Mutating a minibinder against an ACT domain-containing protein

An arginine stood out on the target, an ACT domain-containing protein from Actinomycetes. From the start of a strand, it touched both the second helix and the strand of a 66-residue minibinder. All structures and outcomes here were computed, and no affinity was measured.

Target sequence: MGAAFHRVEVSVSDPGEMRSLREHLRRVPGVEVTQIPGTPADGELGVWDVLQVVAAGSGALAVAARSLPAFIRSRRSNVSVTVETTNRTVTITVDNVDDAMPIVEKALDA

Starting binder: DEEIERLLDEIAEEYPEAEDSVDILRLVLRVARRARRPGNVEFRDPSLSPEIQEELNRILAMIQAQ

Predicted complex (target, then binder):
């Protein structure tokens, strides 16, 4: 991927859901999934690993992003989602990932 | 709440190039109203001038402060 690639990064507070989410996202056609170790900020001990989902186009990322609510809803974990395109970077952390989805989809459409 | 929407409308009128980013912040406002504990939102649009970006980030901070 070049410097202008599209990606969605997802972090969830439950480590058990992280493994299941990683395997689910790896099945989405056209994406590559990498787990990146979390880096604690000063004074923080609960930093979670991040799943970086990368694709050449925003369509595969939208499919991956739309699959998130079904995987996360039952846990009601805090979710951090970052969308990066050439024009925008949006990070949102919410209790319910369904609330975040309109924002993620708008950022991917741009 | 109405003050924030007015500020967003003013930016979209003055800077048409920021309309998509203003739409994103309108969605952030709706999420903040719905959630009792809205999450942290960070926003950056490198296509916008630093002045517009600063205004949008100020409004984002107002949304998150309520």
């Amino acid at each position: 991927m070049g410097a202008a690639f599209h990606r969605v990064e997802v972090s969830v507070s439950d480590p058990g859901e992280m493994r299941s989410l990683r395997e689910h996202l790896r099945r989405v056609p056209g994406v590559e999934v990498t787990q990146i170790p979390g880096t604690p900020a000063d004074g923080e001990l609960g930093v979670w690993d991040v799943l970086q989902v990368v694709a050449a186009g925003s369509g595969a990322l939208a499919v991956a992003a739309r699959s998130l609510p079904a995987f996360i809803r039952s846990r009601r974990s805090n979710v951090s989602v970052t969308v990066e395109t050439t024009n925008r970077t949006v990070t949102i952390t919410v209790d319910n990932v369904d609330d975040a989805m309109p924002i993620v989809e708008k950022a991917l459409d741009a | 709440d109405e003050e924030i929407e007015r500020l967003l409308d003013e930016i979209a009128e003055e800077y048409p190039e920021a309309e998509d980013s203003v739409d994103i912040l309108r969605l952030v406002l709706r999420v903040a109203r719905r959630a009792r504990r809205p999450g942290n939102v960070e926003f950056r649009d490198p296509s916008l001038s630093p002045e517009i970006q600063e205004e949008l980030n100020r409004i984002l901070a107002m949304i998150q402060a309520q």

The arginine, Arg88, initially formed salt bridges with binder Asp20 and Asp45. The binder's strand paired with target Thr89, Thr91 and Thr93, while its second helix lay along the target's helical surface from Asp99 to Ala107. Each variant was made from, and compared with, the best design so far, called the working design.

Variant 1. With Asp20Gln + Glu42Gln, the complex was predicted to stay about as stable as before. Binder helix position 20 traded salt bridges with target Arg88 and Lys106 for a hydrogen bond to Arg88, while strand position 42 kept its backbone hydrogen bond to target Thr91. Neither charge seemed essential, and the working design was unchanged.

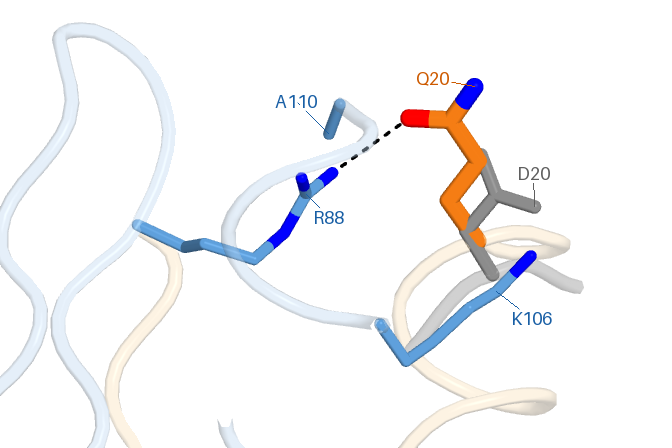
Asp20Gln is shown with the old side chain in gray, the new one in orange, and target Arg88, Lys106 and Ala110 in blue. These views use one predicted model apiece and draw its polar contacts as dashes; only those that persist from model to model count as bonds in the text.

Variant 2. The bottom line on Asp45Glu + Pro46Ser was greatly improved predicted binding, and both were carried forward. The longer Glu45 kept the salt bridge to target Arg88 and also packed against it, although binder Asp20 lost its own bridge there. In the following loop, Ser46 hydrogen-bonded to the backbone and side chain of target Asn87, and binder Ser47 came against that residue. Serine has the backbone NH that proline lacks, which may have extended the strand pairing, but neither mutation was tested alone.

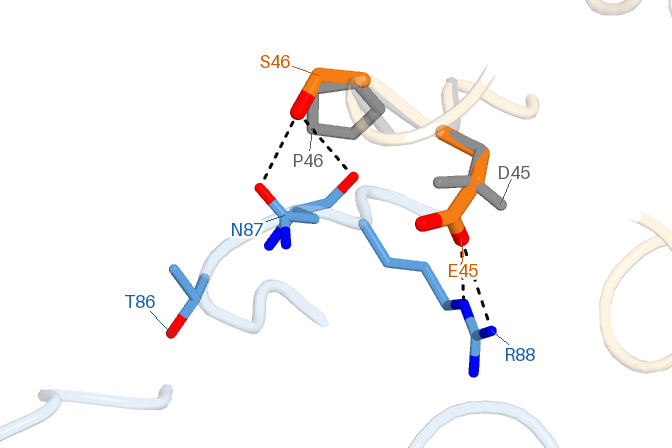
Asp45Glu + Pro46Ser is shown with target Thr86, Asn87 and Arg88.

Variant 3. Once the binder acquired Asn40Tyr + Glu45Trp, the complex was predicted to be far less stable, and the pair was discarded. Asn40 had paired with the backbone of target Thr93, and Glu45 had bridged to target Arg88. Losing that charge while adding bulky rings may have disrupted the strand, but the binder could not be placed reliably enough to tell.

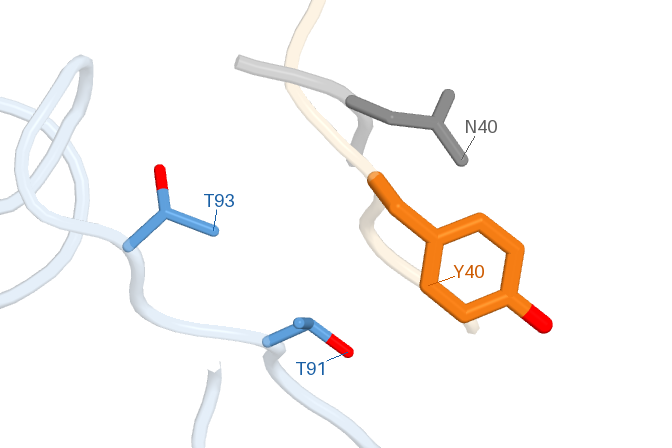
Asn40Tyr is shown with target Thr91 and Thr93.

Variant 4. Glu2Ser was worth a look, because it improved predicted binding, and it joined the working design. Neither residue at this position, near the binder's amino terminus, touched the target consistently, so the contacts did not explain the gain.

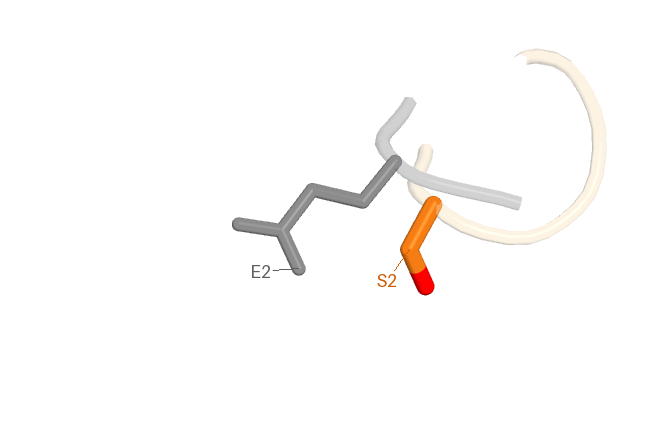
Glu2Ser is shown with no target residue near enough to draw.

Variant 5. Owing to Glu42Tyr + Phe43Met, the modelled complex weakened, and neither was kept. Tyr42 preserved the backbone bond to target Thr91 and added packing against Thr89. Met43 still met target Val90, but binder Val31 lost contact with target Ile103. A flexible methionine may have supported the interface less well than a rigid ring, although the tyrosine could also have been responsible.

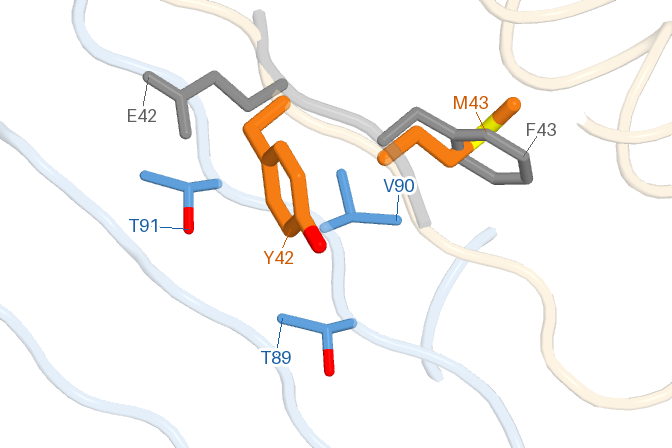
Glu42Tyr + Phe43Met is shown with target Thr89, Val90 and Thr91.

Variant 6. For Glu42Asp, the bottom line was essentially unaffected predicted binding, so glutamate stayed. The shorter acid made the same bond to target Thr91, which involved only backbone atoms.

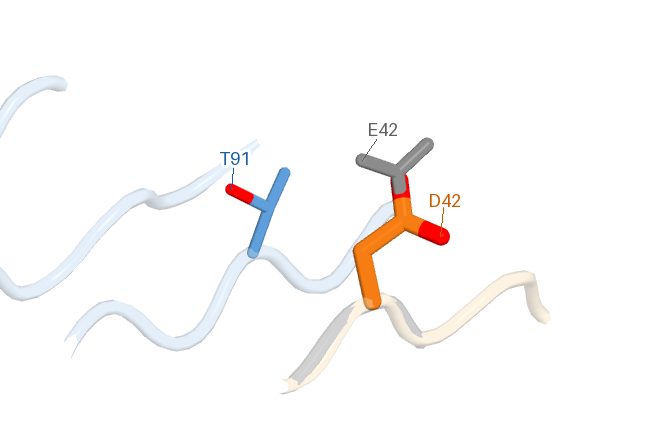
Glu42Asp is shown with target Thr91.

Variant 7. With Val31Tyr + Arg44Ile in the binder, the complex was expected to be less stable, and both were dropped. On the helix, Tyr31 retained valine's contacts with target Asp99 and Ile103 and also reached Val94. On the strand, Ile44 kept the backbone bond to target Thr89. The contacts offered no clear cause, and touching more of the target evidently did not guarantee a gain.

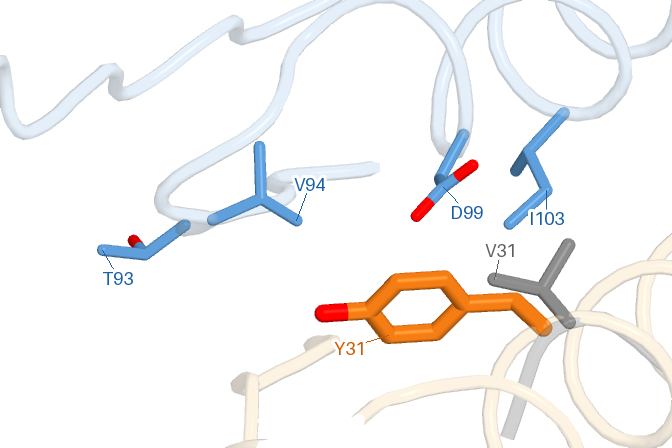
Val31Tyr is shown with target Thr93, Val94, Asp99 and Ile103.

Variant 8. Asp20Asn + Val31Asn + Asn40Leu deserved a look, because it hardly moved predicted binding. Asn20 hydrogen-bonded to target Arg88, which Asp20 had only grazed, while Asn31 gave up most of valine's packing against target Asp99 and Ile103. Leu40 maintained the backbone bond to target Thr93. A gain and a loss may have cancelled, and none of the three was kept.

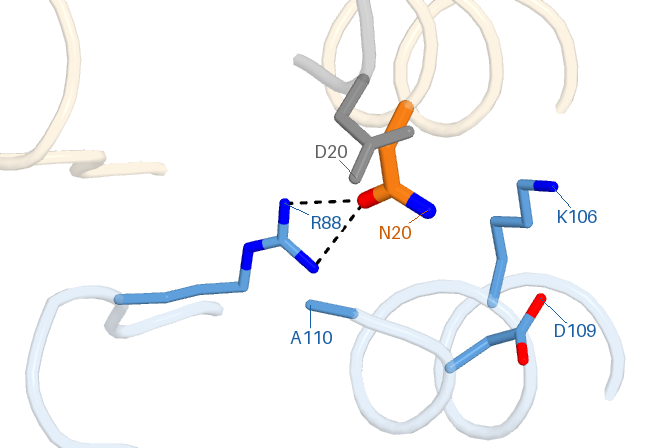
Asp20Asn is shown with target Arg88, Lys106, Asp109 and Ala110.

Variant 9. Owing to Glu42Leu + Phe43Leu + Ser46Lys, the predicted complex weakened, and the working design stood. Leu42 stayed paired with target Thr91, but Leu43 only brushed target Val90, and binder Val31 again lost target Ile103. Lys46 packed against target Asn87, retaining the backbone pairing but not serine's other hydrogen bonds. The parallel with variant 5 suggested, without proving, that the phenylalanine ring mattered.

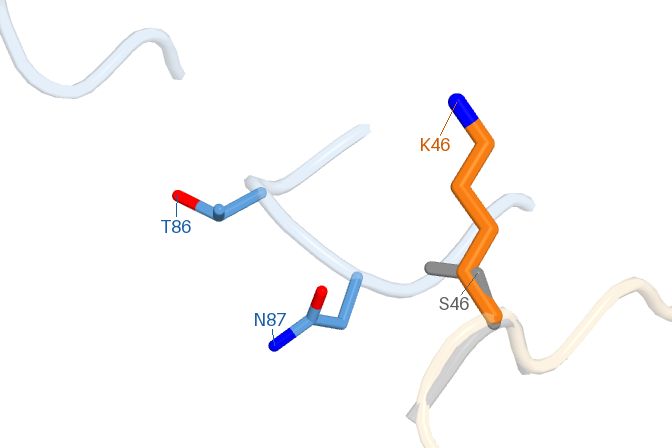
Ser46Lys is shown with target Thr86 and Asn87.

Variant 10. The bottom line on Leu27Met was little change in computed binding, and it was not adopted. Like leucine, methionine reached from the binder's helix to target Pro102, Ile103 and Lys106. Binder Val31 gained contact with target Pro102, and binder Phe43 with target Arg88, perhaps offsetting the lost salt bridge between binder Asp23 and target Lys106.

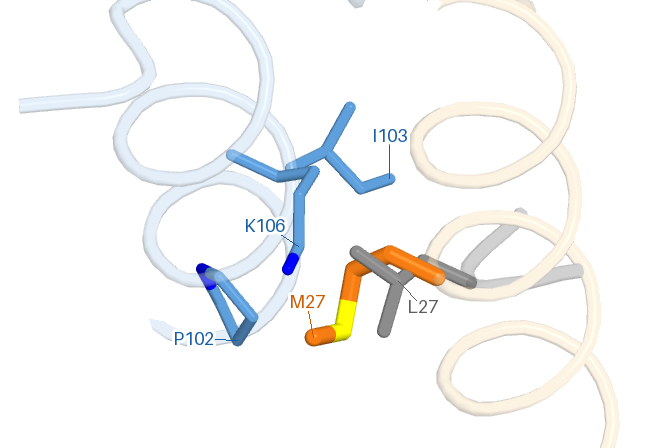
Leu27Met is shown with target Pro102, Ile103 and Lys106.

Variant 11. When the binder acquired Glu42Met, the modelled complex was about as stable as before, so the mutation was set aside. The backbone bond to target Thr91 persisted, suggesting that this position accepted a nonpolar side chain as readily as an acid.

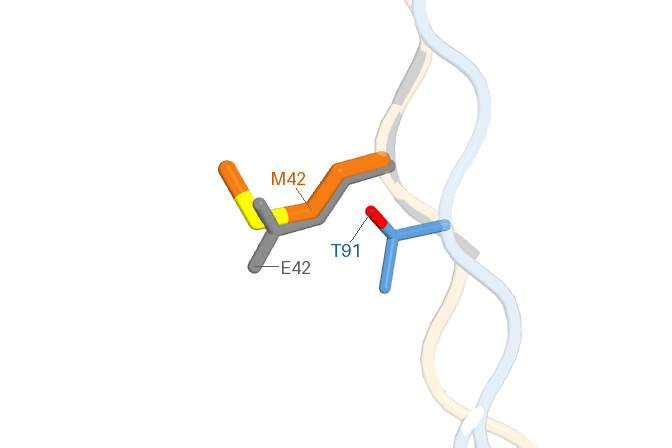
Glu42Met is shown with target Thr91.

Variant 12. Asp23Glu was worth a look, because it left predicted binding about the same. The longer acid on the binder's helix still lay against target Lys106 but no longer formed the salt bridge, which may have contributed little. Binder Asp20 also gained packing against that lysine. The working design was unchanged.

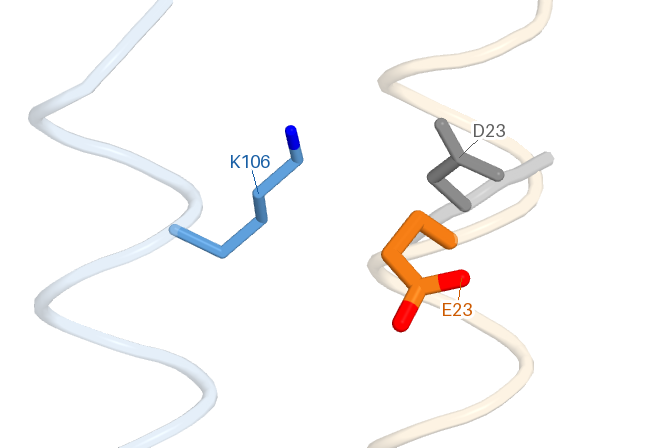
Asp23Glu is shown with target Lys106.

Variant 13. Owing to Leu27Glu + Gly39Ile + Ser46Lys, the modelled complex strengthened, and all three were carried forward. Glu27 kept leucine's contacts with target Pro102, Ile103 and Lys106, while Lys46 again exchanged some hydrogen bonding to target Asn87 for packing. In the loop before the binder's strand, Ile39 rested on target Val94, which glycine had scarcely reached. Binder Ile24, Val31 and Arg37 gained contacts with target Ala110, Pro102 and Asp95, respectively, and binder Asp23 lost its salt bridge. The new hydrophobic contact at position 39 was a plausible cause, though it was never isolated.

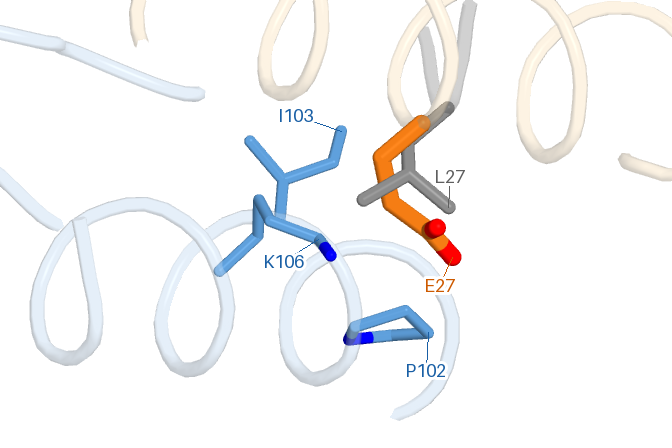
Leu27Glu is shown with target Pro102, Ile103 and Lys106.

Variant 14. For Val41Ile + Phe43Asp, the bottom line was far poorer predicted binding, and both were rejected. Ile41 kept contact with target Ile92 and added Ile103. Asp43 still touched target Val90 and formed a salt bridge with Arg88, to which binder Ser21 now hydrogen-bonded. However, binder Ile24 lost target Ala110, and binder Ser47 lost target Asn87. The new polar bonds probably could not repay the cost of replacing a ring with a charge beside a hydrophobic valine.

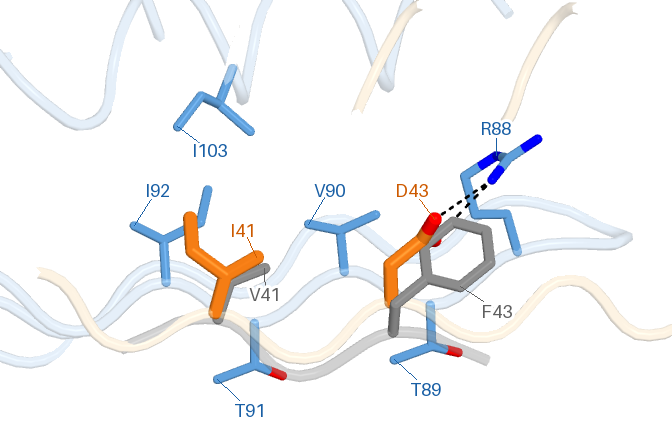
Val41Ile + Phe43Asp is shown with target Arg88, Val90, Ile92 and Ile103 among the residues drawn.

Variant 15. Once the binder acquired Asp23Glu + Glu27Gln, the complex was predicted to be more stable, and this became the working design. Glu23 packed against target Lys106, which Asp23 had only skimmed. Gln27 retained contacts with target Pro102, Ile103 and Lys106, while binder Ile24 lost target Ala110. A neutral amide may have suited this largely nonpolar patch better than an acid. Asp23Glu alone had made little difference, but in another background, so the credit remained shared.

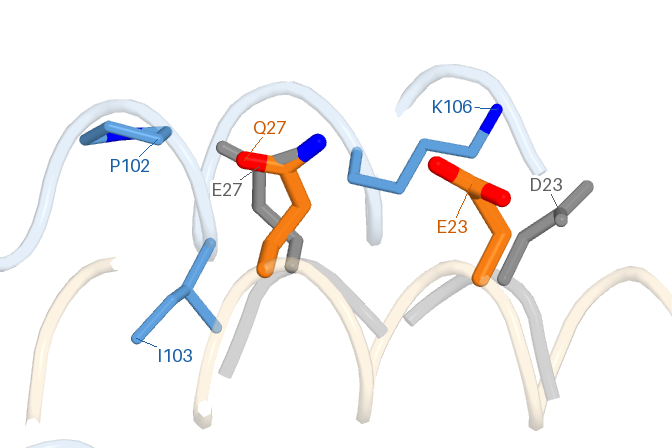
Asp23Glu + Glu27Gln is shown with target Pro102, Ile103 and Lys106.

Variant 16. Ile11Val + Lys46Pro merited a look, because it did not appreciably shift predicted binding. Position 11, in the binder's first helix, made no lasting target contact either way. Pro46 lost the backbone bond and most of the packing with target Asn87, and binder Ser47 lost its contact too. The contacts did not explain why this cost so little, and neither mutation was kept.

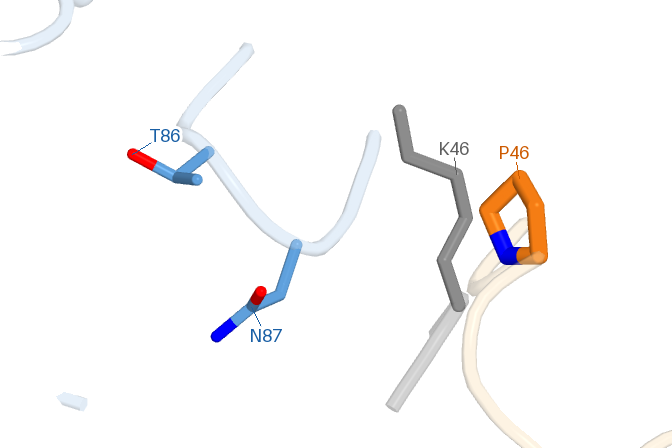
Lys46Pro is shown with target Thr86 and Asn87.

The best design overall was variant 15, predicted to bind far better than the start and with a confidently modelled interface. It carried Glu2Ser + Asp23Glu + Leu27Gln + Gly39Ile + Asp45Glu + Pro46Lys.

Final binder: DSEIERLLDEIAEEYPEAEDSVEILRQVLRVARRARRPINVEFREKSLSPEIQEELNRILAMIQAQ

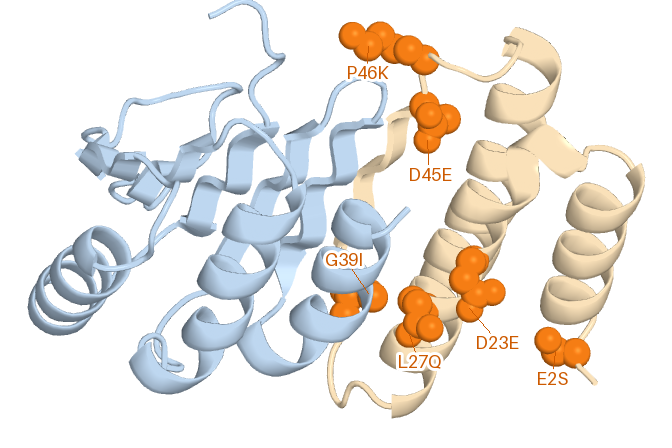
The final complex is shown with the target in pale blue, the binder in pale orange, and side chains that differ from the start as orange spheres.

The predictions favored a binder strand paired with target Thr93, Thr91 and Thr89 through the backbone of positions 40, 42 and 44, with position 42 accepting several side chains. Between and beside these, the best design placed hydrophobic Ile39, Val41 and Phe43 against target Val94, Ile92 and Val90. It met target Arg88 with a long acid at position 45, and target Asn87 with a backbone bond from position 46, although proline was tolerated there in one pairing.

On the binder's helix, the predictions favored aliphatic residues at 24, 28 and 31 around target Ile103 and Ala107, with Glu23 and neutral Gln27 against target Lys106, where a salt bridge appeared dispensable. They disfavored variants that replaced Phe43, especially with an acid, or that put large aromatic rings at 31 or at 40 and 45 together. Each of those warnings came from mutations made in combination.